A lone tryptophan, third from the end of the target's chain, is the most distinctive residue of this site. What surrounds it? Mostly helix: the target is a mobilization protein from Sphingobacterium, possibly only one domain of it, and the tryptophan closes a long helix lined with leucines, with a short tail after it. Every structure and every change in binding described here comes from computer prediction, and nothing has been tested at the bench.

What are the two chains?

The target reads: MTSDQLRTKAITINFTQEEYDELQKRKENSTCPNMALYLRKRLYSRKIVTTFRNRSQDDILEEISRSRRCLESARAQLAHALTESPERAYLLEITDRIDLEMRKQTSLVKKLLSLWLP

The binder, a small helical protein of 84 residues, starts as: SLRDSAIMQRVKRWFKEHPRGARRLIDQVGRSADMAGIFLDFLEERAETPEVRREIQSRLRFLRRDPEEGARELRDFLERLLAQ

Backbone model:
Amino acid sequence: MTSDQLRTKAITINFTQEEYDELQKRKENSTCPNMALYLRKRLYSRKIVTTFRNRSQDDILEEISRSRRCLESARAQLAHALTESPERAYLLEITDRIDLEMRKQTSLVKKLLSLWLP
Amino acid sequence: SLRDSAIMQRVKRWFKEHPRGARRLIDQVGRSADMAGIFLDFLEERAETPEVRREIQSRLRFLRRDPEEGARELRDFLERLLAQ
Repeated sequence: MTSDQLRTKAITINFTQEEYDELQKRKENSTCPNMALYLRKRLYSRKIVTTFRNRSQDDILEEISRSRRCLESARAQLAHALTESPERAYLLEITDRIDLEMRKQTSLVKKLLSLWLP
Repeated sequence: SLRDSAIMQRVKRWFKEHPRGARRLIDQVGRSADMAGIFLDFLEERAETPEVRREIQSRLRFLRRDPEEGARELRDFLERLLAQ
């Protein structure tokens, strides 16, 4: 592998049906044509943006909770992969990005709560 | 007690002013130990007395030991608060 353009490494991440349906819904509301591209953009974006649909504020907590469940599932599967992977440094980087996104979501929830409970 | 604390009186007022938002928060807390934990952390940051803080911390410890029951008990607590 001498070209940064080639994608030759893969991981497998399993989701429950409910988790998958939510990811598919989010992908369809993005400009991404397929799930692999969507997930790569979510994981490697300098600015990981949790996309909220134009829904009432009442739905924001549910959207965040669903996103966090998907991220936690991915993090857990990456943690299992780390013990045997020749690509350990790469998997740790992805895990760190998931951790960062989850911390940003925690801050968002607390900001929403502070706006609701002054 | 936590029920009578200043922070929970603000929560109760918010529940009355925004019943749909209250329902959604209560449901998310009951369905997700992760969200229940975030809510309890938020309350702990705003606890006005050491006694209130200790009660919140006790609930956080229980939630860590038994996530499903801890989330259910917090949901039930908030349901009773809404029903007042």

Where do they meet? On the target, Trp116 and Leu117 lie at one end, near Leu113 and Leu61. Asp58, Asp59 and Glu62 form an acidic patch, while Arg68, Arg69 and Lys110 bring positive charge. In the starting model, the binder's helix 1 places Trp14 on Trp116 and Leu117, helix 2 runs by the acidic patch, and helix 3 lays Met35, Ile38, Phe39 and Phe42 along the target's Thr106 to Leu117 stretch. All substitutions below are in the binder.

What if Arg31 to Leu, on helix 2, is combined with Ile38 to Ala, on helix 3? The pair is predicted to boost binding, and it becomes the parent sequence. Residue 31 has no steady target contact before or after. Ile38 packs against target Thr106, Val109 and Lys110, whereas Ala38 only grazes Thr106 and Lys110. The binder also shifts: Arg10 now reaches Leu117 and the backbone of Pro118, and Trp14 hydrogen-bonds to Gln57, though Val11 leaves Leu117. The smaller residue 38 may permit this closer fit, but the two substitutions are not separated.

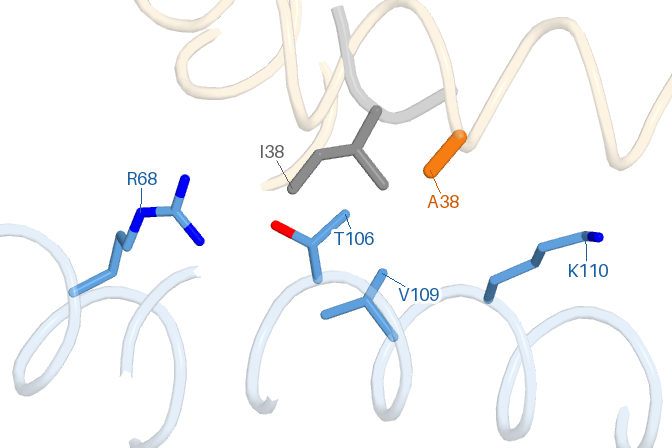
Ile38 to Ala, with the old side chain gray, the new one orange, and target residues Arg68, Thr106, Val109 and Lys110 blue. Here and below, any dashes link polar atoms that lie close in one sampled model; only those that persist from model to model count as bonds in the text.

How does the same helix 3 respond to Asp34 to Ile? This substitution is predicted to diminish binding, so the parent sequence stays. Asp34 hydrogen-bonds to target Thr106 and packs against it. Ile34 still packs there, and on Arg103 too, but the hydrogen bond is gone. A likely reason is that a greasy side chain cannot replace the polar, negatively charged one beside these residues.

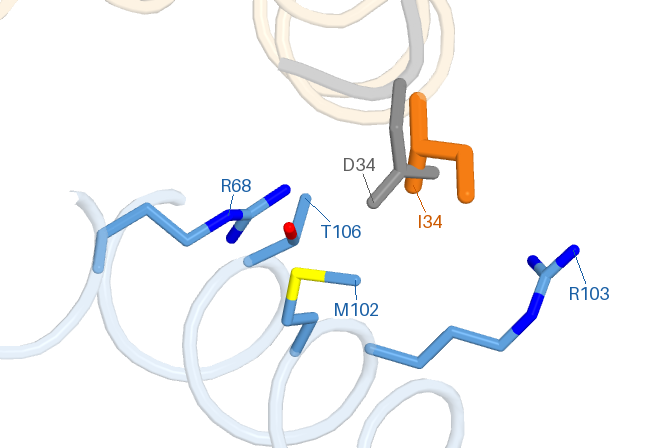
Asp34 to Ile, beside target residues Arg68, Met102, Arg103 and Thr106.

And if the charge is kept but the side chain lengthened, as in Asp34 to Glu? Binding is predicted to stay about level, and the parent sequence is retained. Glu34 keeps the hydrogen bond to target Thr106 and adds a salt bridge with Arg68 and packing on Arg103. Those extra contacts bring no clear gain in the prediction; keeping the acid may be what matters.

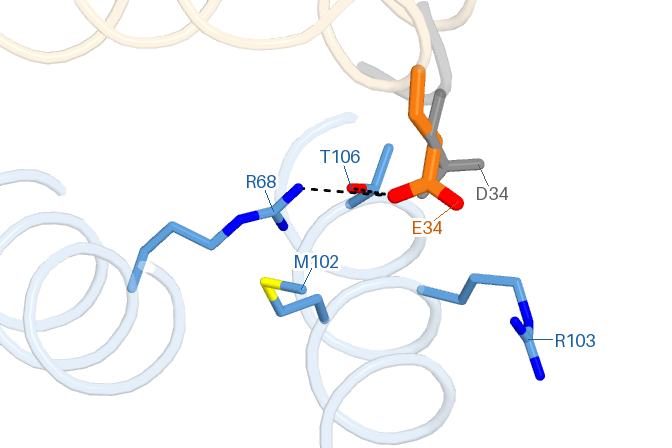
Asp34 to Glu, beside target residues Arg68, Met102, Arg103 and Thr106.

What does Arg24 to Ala do on helix 2? Trimming this residue is predicted to boost binding, and the result is the new parent sequence. Arg24 forms a salt bridge with target Glu62 and packs on Glu62 and Ser65, but it also sits near the like charge of Arg69. Ala24 packs on Leu61 and Glu62, and neighboring Gln28 now packs on Ser65. Relief from the nearby positive charge may outweigh the lost salt bridge.

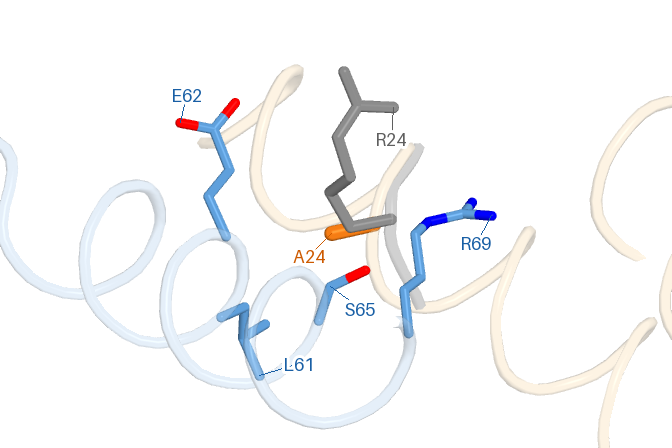
Arg24 to Ala, beside target residues Leu61, Glu62, Ser65 and Arg69.

Can Leu25 to Tyr, on helix 2, go together with Arg46 to Asn, on helix 3? The double substitution is predicted to diminish binding severely, and the parent sequence stands. Beforehand, Leu25 packs on target Leu113, while Arg46 hydrogen-bonds to Ser114 and to the backbone of Leu117. Afterward the model finds no dependable docked arrangement, so there are no new contacts to read. Asn is shorter and uncharged, and Tyr is bulkier than Leu; either could be at fault.

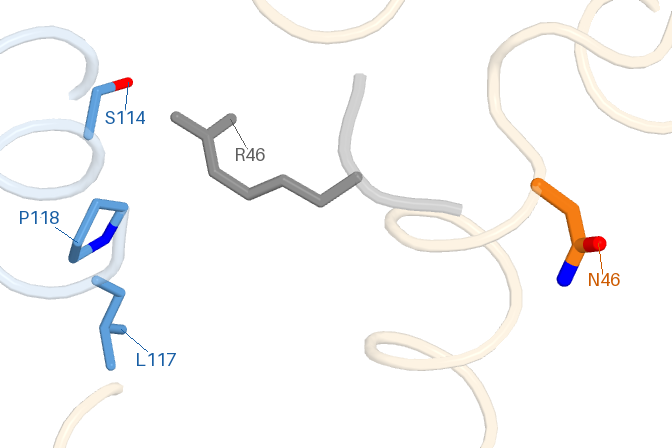
Arg46 to Asn, laid onto the earlier design's pose, beside target residues Ser114, Leu117 and Pro118.

What about four neighbors on helix 2 at once: Arg20 to Thr, Gly21 to Met, Ala22 to Lys and Leu25 to Tyr? Together they are predicted to diminish binding by a large margin, leaving the parent sequence in place. Arg20 had salt bridges with target Asp58, Asp59 and Glu62, Gly21 a hydrogen bond from its backbone to Asp58, and Leu25 its packing on Leu113; Ala22 had no steady contact. The docked arrangement is again lost. Removing the positive charge opposite three acids is a plausible contributor, though not an isolated one.

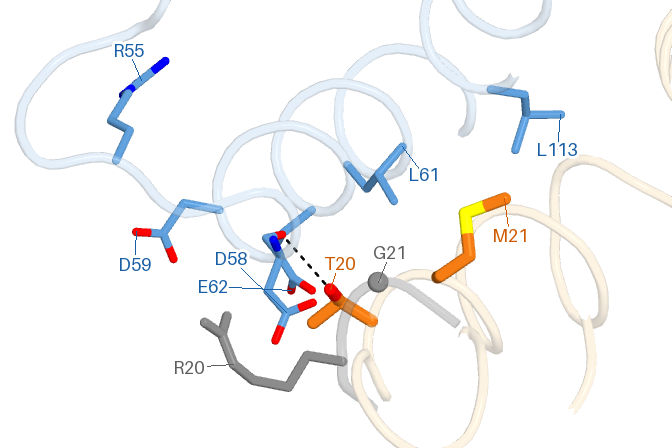
Arg20 to Thr and Gly21 to Met, beside target residues Arg55, Asp58, Asp59, Leu61, Glu62 and Leu113.

What if the same stretch turns acidic, with Arg20 to Asp and Gly21 to Glu? Binding is again predicted to be far weaker, and the parent sequence is kept. Asp20 makes no steady target contact, so all three of Arg20's salt bridges vanish. Glu21 packs on Asp58 and Leu61 and hydrogen-bonds to the backbone of Asp58, but places like charges close together. Elsewhere, Arg10 leaves Leu117 and Trp14 loses Gln57 and Leu61. Repulsion between the new acids and the target's acidic patch fits this outcome.

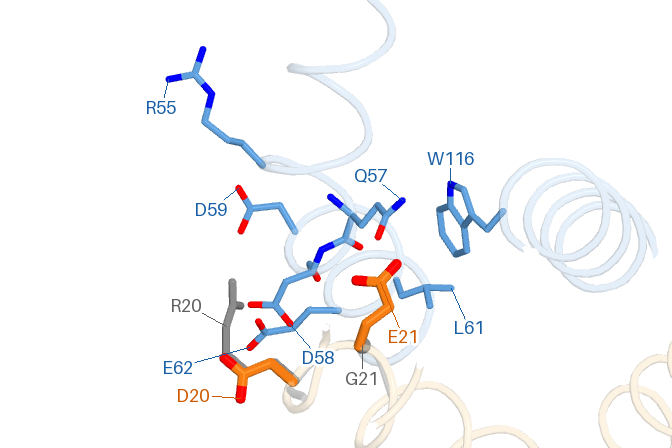
Arg20 to Asp and Gly21 to Glu, beside target residues Arg55, Gln57, Asp58, Asp59, Leu61, Glu62 and Trp116.

Does Asp34 to Glu behave differently now that residue 24 is Ala? The prediction shows essentially no change, and the parent sequence remains. In this parent, Asp34 already has its salt bridge with target Arg68 as well as the hydrogen bond to Thr106. Glu34 keeps both and adds packing on Arg103, so the two acids appear interchangeable here.

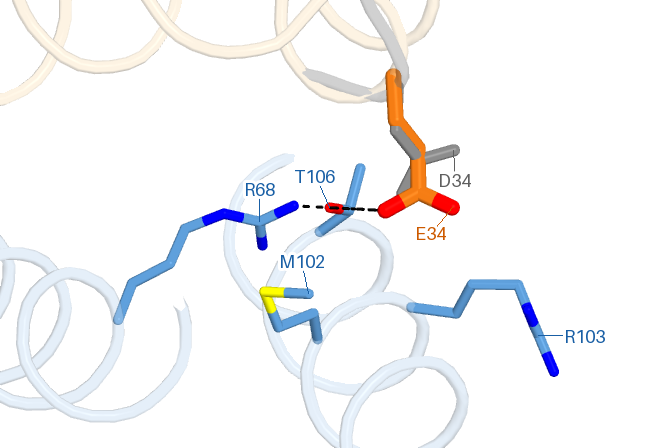
Asp34 to Glu in the newer parent, beside target residues Arg68, Met102, Arg103 and Thr106.

What follows from a wider set: His18 to Arg in the loop after helix 1, Pro19 to Lys and Leu25 to Tyr on helix 2, and Glu45 to Trp on helix 3? The combination is predicted to diminish binding, and the parent sequence holds. Arg18 hydrogen-bonds to target Asn54 and Gln57 but nears the like charge of Arg53, and Lys19 gains a backbone hydrogen bond to Asp58. Tyr25 trades Leu113 for Leu61 and Val109. Trp45 makes no steady contact, ending Glu45's salt bridge with Lys110, although the binder's Asp41 picks that lysine up. Arg10 also leaves Leu117. With gains and losses so mixed, no one substitution can be blamed.

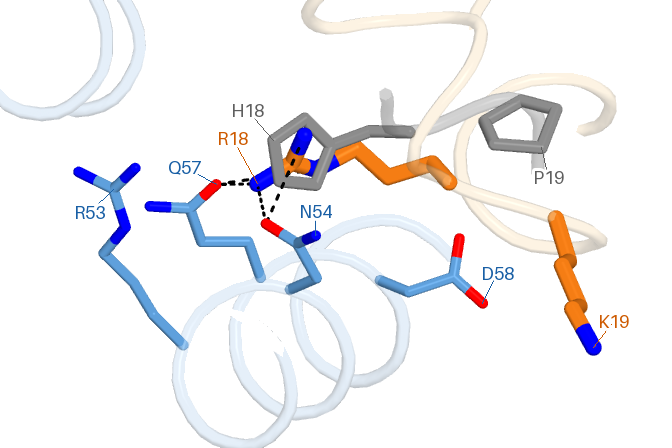
His18 to Arg and Pro19 to Lys, beside target residues Arg53, Asn54, Gln57 and Asp58.

How does Gln28 to Met fare in the middle of helix 2? It is predicted to boost binding and gives a new parent sequence. Gln28 packs on target Ser65 and Arg68 and hydrogen-bonds to Arg68. Met28 gives up that bond but also reaches Ile64, and Leu31 now packs on Arg68, Arg69 and Glu72. A flexible nonpolar side chain probably suits this spot better than a polar one.

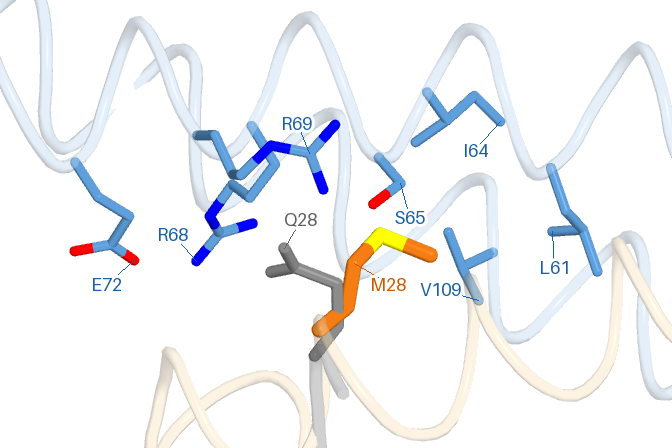
Gln28 to Met, beside target residues Leu61, Ile64, Ser65, Arg68, Arg69, Glu72 and Val109.

What if polar residues enter at several places: Arg20 to Asn and Met28 to His on helix 2, Ala38 to Asp and Phe39 to Ser on helix 3? This round is predicted to diminish binding drastically, so the parent sequence is unchanged. At stake are Arg20's salt bridges with the acidic patch, Met28's packing on Ile64, Ser65 and Arg68, and Phe39's packing on Leu113; Ala38 has only light contact. No reliable docking survives in the model. Lost charge pairing and lost nonpolar surface could both contribute.

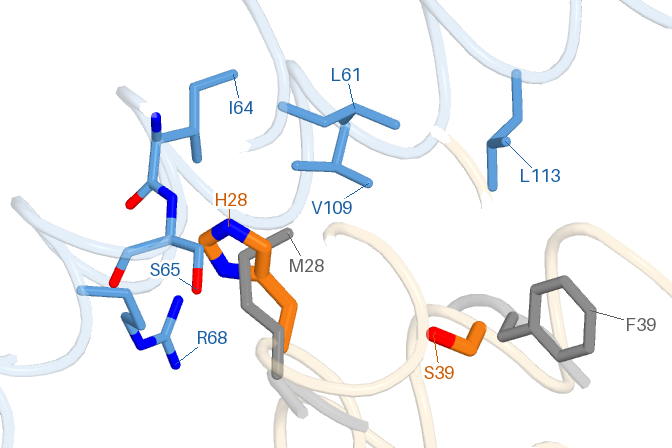
Met28 to His and Phe39 to Ser, laid onto the earlier design's pose, beside target residues Leu61, Ile64, Ser65, Arg68, Val109 and Leu113.

Do Glu17 to Arg on helix 1, Leu31 to Arg on helix 2, Ala38 to Gly on helix 3 and Arg59 to Leu on helix 4 add up to anything? Binding is predicted to hold steady, and the parent sequence is not replaced. Arg31 gains a salt bridge with target Glu72 but lies near the like charge of Arg69, which may cancel out. Residue 17 barely meets Asp58, residue 38 is as lightly placed as before, and residue 59 touches nothing on the target.

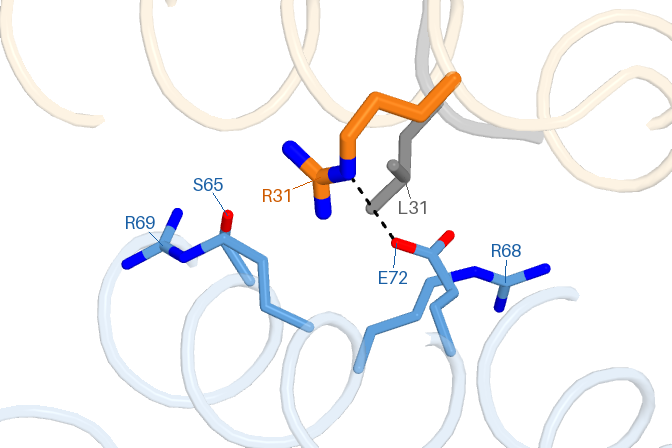
Leu31 to Arg, beside target residues Ser65, Arg68, Arg69 and Glu72.

And Arg10 to Leu on helix 1, His18 to Tyr in the loop, with Met35 to Leu and Ala38 to Gly on helix 3? As a group they are predicted to diminish binding heavily, and the parent sequence persists. Arg10 was hydrogen-bonded to the backbone of target Pro118, His18 to Gln57, and Met35 packed on Thr106 and Val109. The model yields no trustworthy complex afterward. Leu10 cannot make Arg10's hydrogen bond, which may be part of the cause.

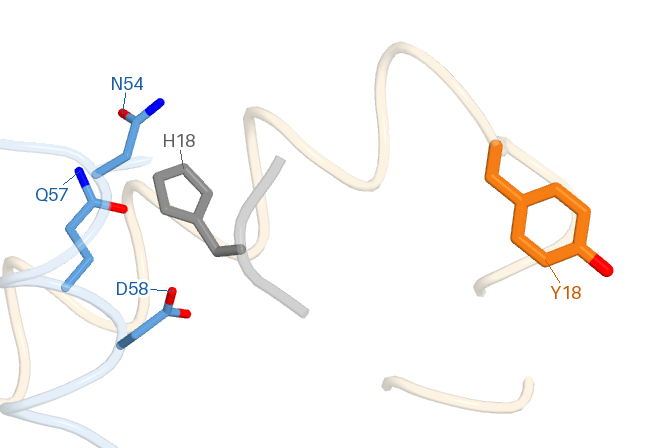
His18 to Tyr, laid onto the earlier design's pose, beside target residues Asn54, Gln57 and Asp58.

Would a branched side chain serve as well, in Met28 to Ile paired with Ala38 to Gly? The prediction is a draw, and the parent sequence stays. Ile28 still packs on target Ser65 and Arg68 but not Ile64, and Gly38 keeps the same faint contacts as Ala38. Some packing by Leu31 and Phe42 is lost while Asp27 and Asp41 form salt bridges with Arg69 and Lys110. Residue 28 remains nonpolar, which may explain the tolerance.

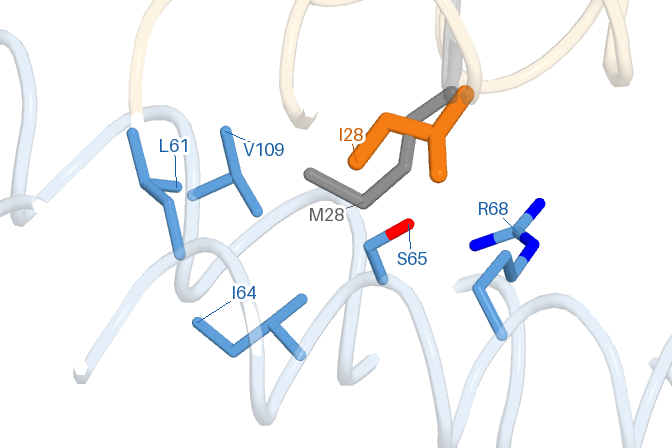
Met28 to Ile, beside target residues Leu61, Ile64, Ser65, Arg68 and Val109.

What remains if only Glu17 to Arg and Leu31 to Arg are made? Binding is predicted to be about the same, and the parent sequence carries on. Residue 17 has no steady contact either way. Arg31 again pairs with target Glu72 and again sits near Arg69, so attraction and repulsion may offset each other.

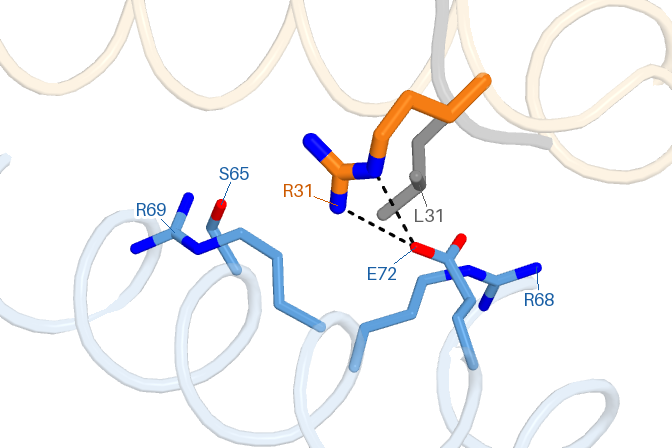
Leu31 to Arg without the other two substitutions, beside target residues Ser65, Arg68, Arg69 and Glu72.

How much can helix 1 change, with Arg10 to Ile and Trp14 to Tyr? The two together are predicted to diminish binding profoundly, and the parent sequence is kept. Trp14 packs on target Leu61, Trp116 and Leu117 and hydrogen-bonds to Gln57, while Arg10 holds Leu117 and the backbone of Pro118. With both replaced, no dependable arrangement is left. Tyr is a smaller aromatic and Ile lacks Arg's polar group, so either loss could matter.

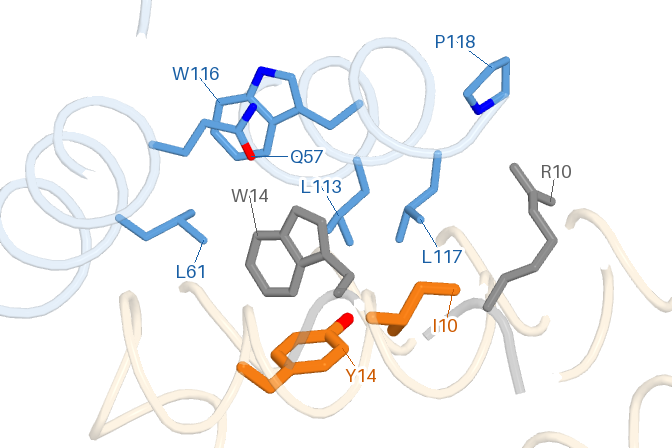
Trp14 to Tyr and Arg10 to Ile, laid onto the earlier design's pose, beside target residues Gln57, Leu61, Leu113, Trp116, Leu117 and Pro118.

What if Asp34 to Glu is joined by three substitutions away from the target: Arg59 to Phe on helix 4, and Glu73 to Ala and Arg80 to Ala on helix 5? The set is predicted to boost binding, and it becomes the parent sequence. Glu34 keeps its salt bridge with target Arg68 and its hydrogen bond to Thr106, adding Arg103. The other three positions have no steady target contact before or after, and His18 gains packing on Asp58. These contacts do not account for the gain, and its source among the four is unresolved.

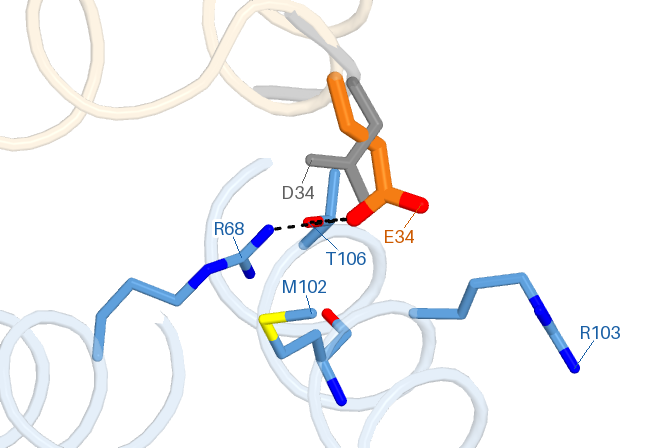
Asp34 to Glu, from the four-part round, beside target residues Arg68, Met102, Arg103 and Thr106.

Is the long side chain at residue 35 needed, or will Met35 to Ala do? This lone substitution is predicted to diminish binding sharply, and the parent sequence stays. Met35, on helix 3, packs on target Thr106 and Val109; Ala35 only brushes Thr106. The lost nonpolar bulk is the likely reason.

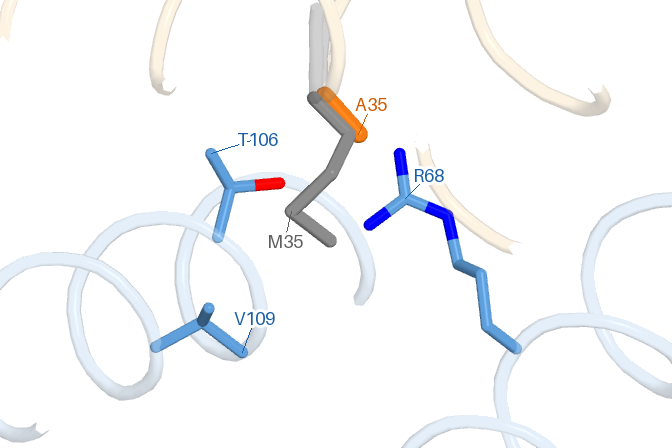
Met35 to Ala, beside target residues Arg68, Thr106 and Val109.

Finally, what of Phe42 to Arg with Arg46 to Val, one turn apart on helix 3? Together they are predicted to diminish binding, and the parent sequence is retained. Phe42 packs on target Lys110, Leu113, Ser114 and Leu117. Arg42 keeps all but Lys110 and hydrogen-bonds to the backbone of Leu117, while Val46 drops Arg46's hydrogen bonds to Ser114 and that same backbone. An added positive charge near Lys110 may be unfavorable, but the pair is not separated.

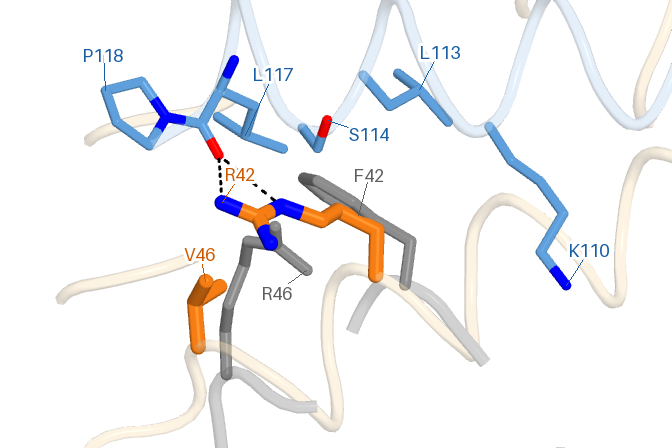
Phe42 to Arg and Arg46 to Val, beside target residues Lys110, Leu113, Ser114, Leu117 and Pro118.

Which sequence comes out best overall? It is the parent formed by the round with Glu34, Phe59, Ala73 and Ala80, which also carries Ala24, Met28, Leu31 and Ala38. Compared with the starting design, it is predicted to boost binding by a large margin.

The final binder reads: SLRDSAIMQRVKRWFKEHPRGARALIDMVGLSAEMAGAFLDFLEERAETPEVRREIQSFLRFLRRDPEEGARALRDFLEALLAQ

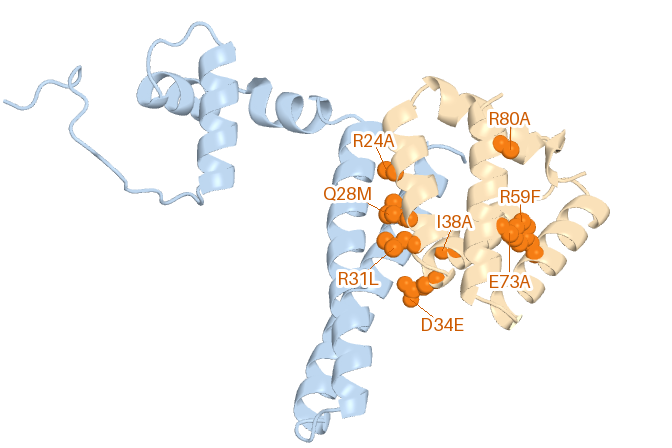
The whole final complex, with the target pale blue, the binder pale orange, and side chains that differ from the start shown as orange spheres.

So what does this target want from a binder, as far as the predictions show? Opposite Asp58, Asp59 and Glu62 they favor a positive side chain, Arg20, beside the small Gly21; every round that changed Arg20 did badly, though always with other substitutions. Near Arg68 and Thr106 they favor an acid at residue 34, Asp or Glu, over Ile.

Where is nonpolar bulk wanted? Met35 is the clearest case, since Ala alone costs a great deal. Residue 28 favors Met over Gln, with Ile apparently tolerated. Leu25, Phe39 and Phe42 pack along the stretch around Leu113, and rounds replacing them all lose ground, but never in isolation. Trp14 and Arg10 at the Trp116 to Pro118 end, and Arg46 by Ser114 and Leu117, look worth keeping with the same caution.

Where is less better? Residue 24 favors Ala over Arg, and residue 38 seems content with Ala or Gly. Residue 31 accepts Leu or Arg about equally.

And what should be avoided? Acids facing the target's acidic patch, a shortened residue 35, and polar replacements within the nonpolar stretch, although that last warning rests on combined substitutions.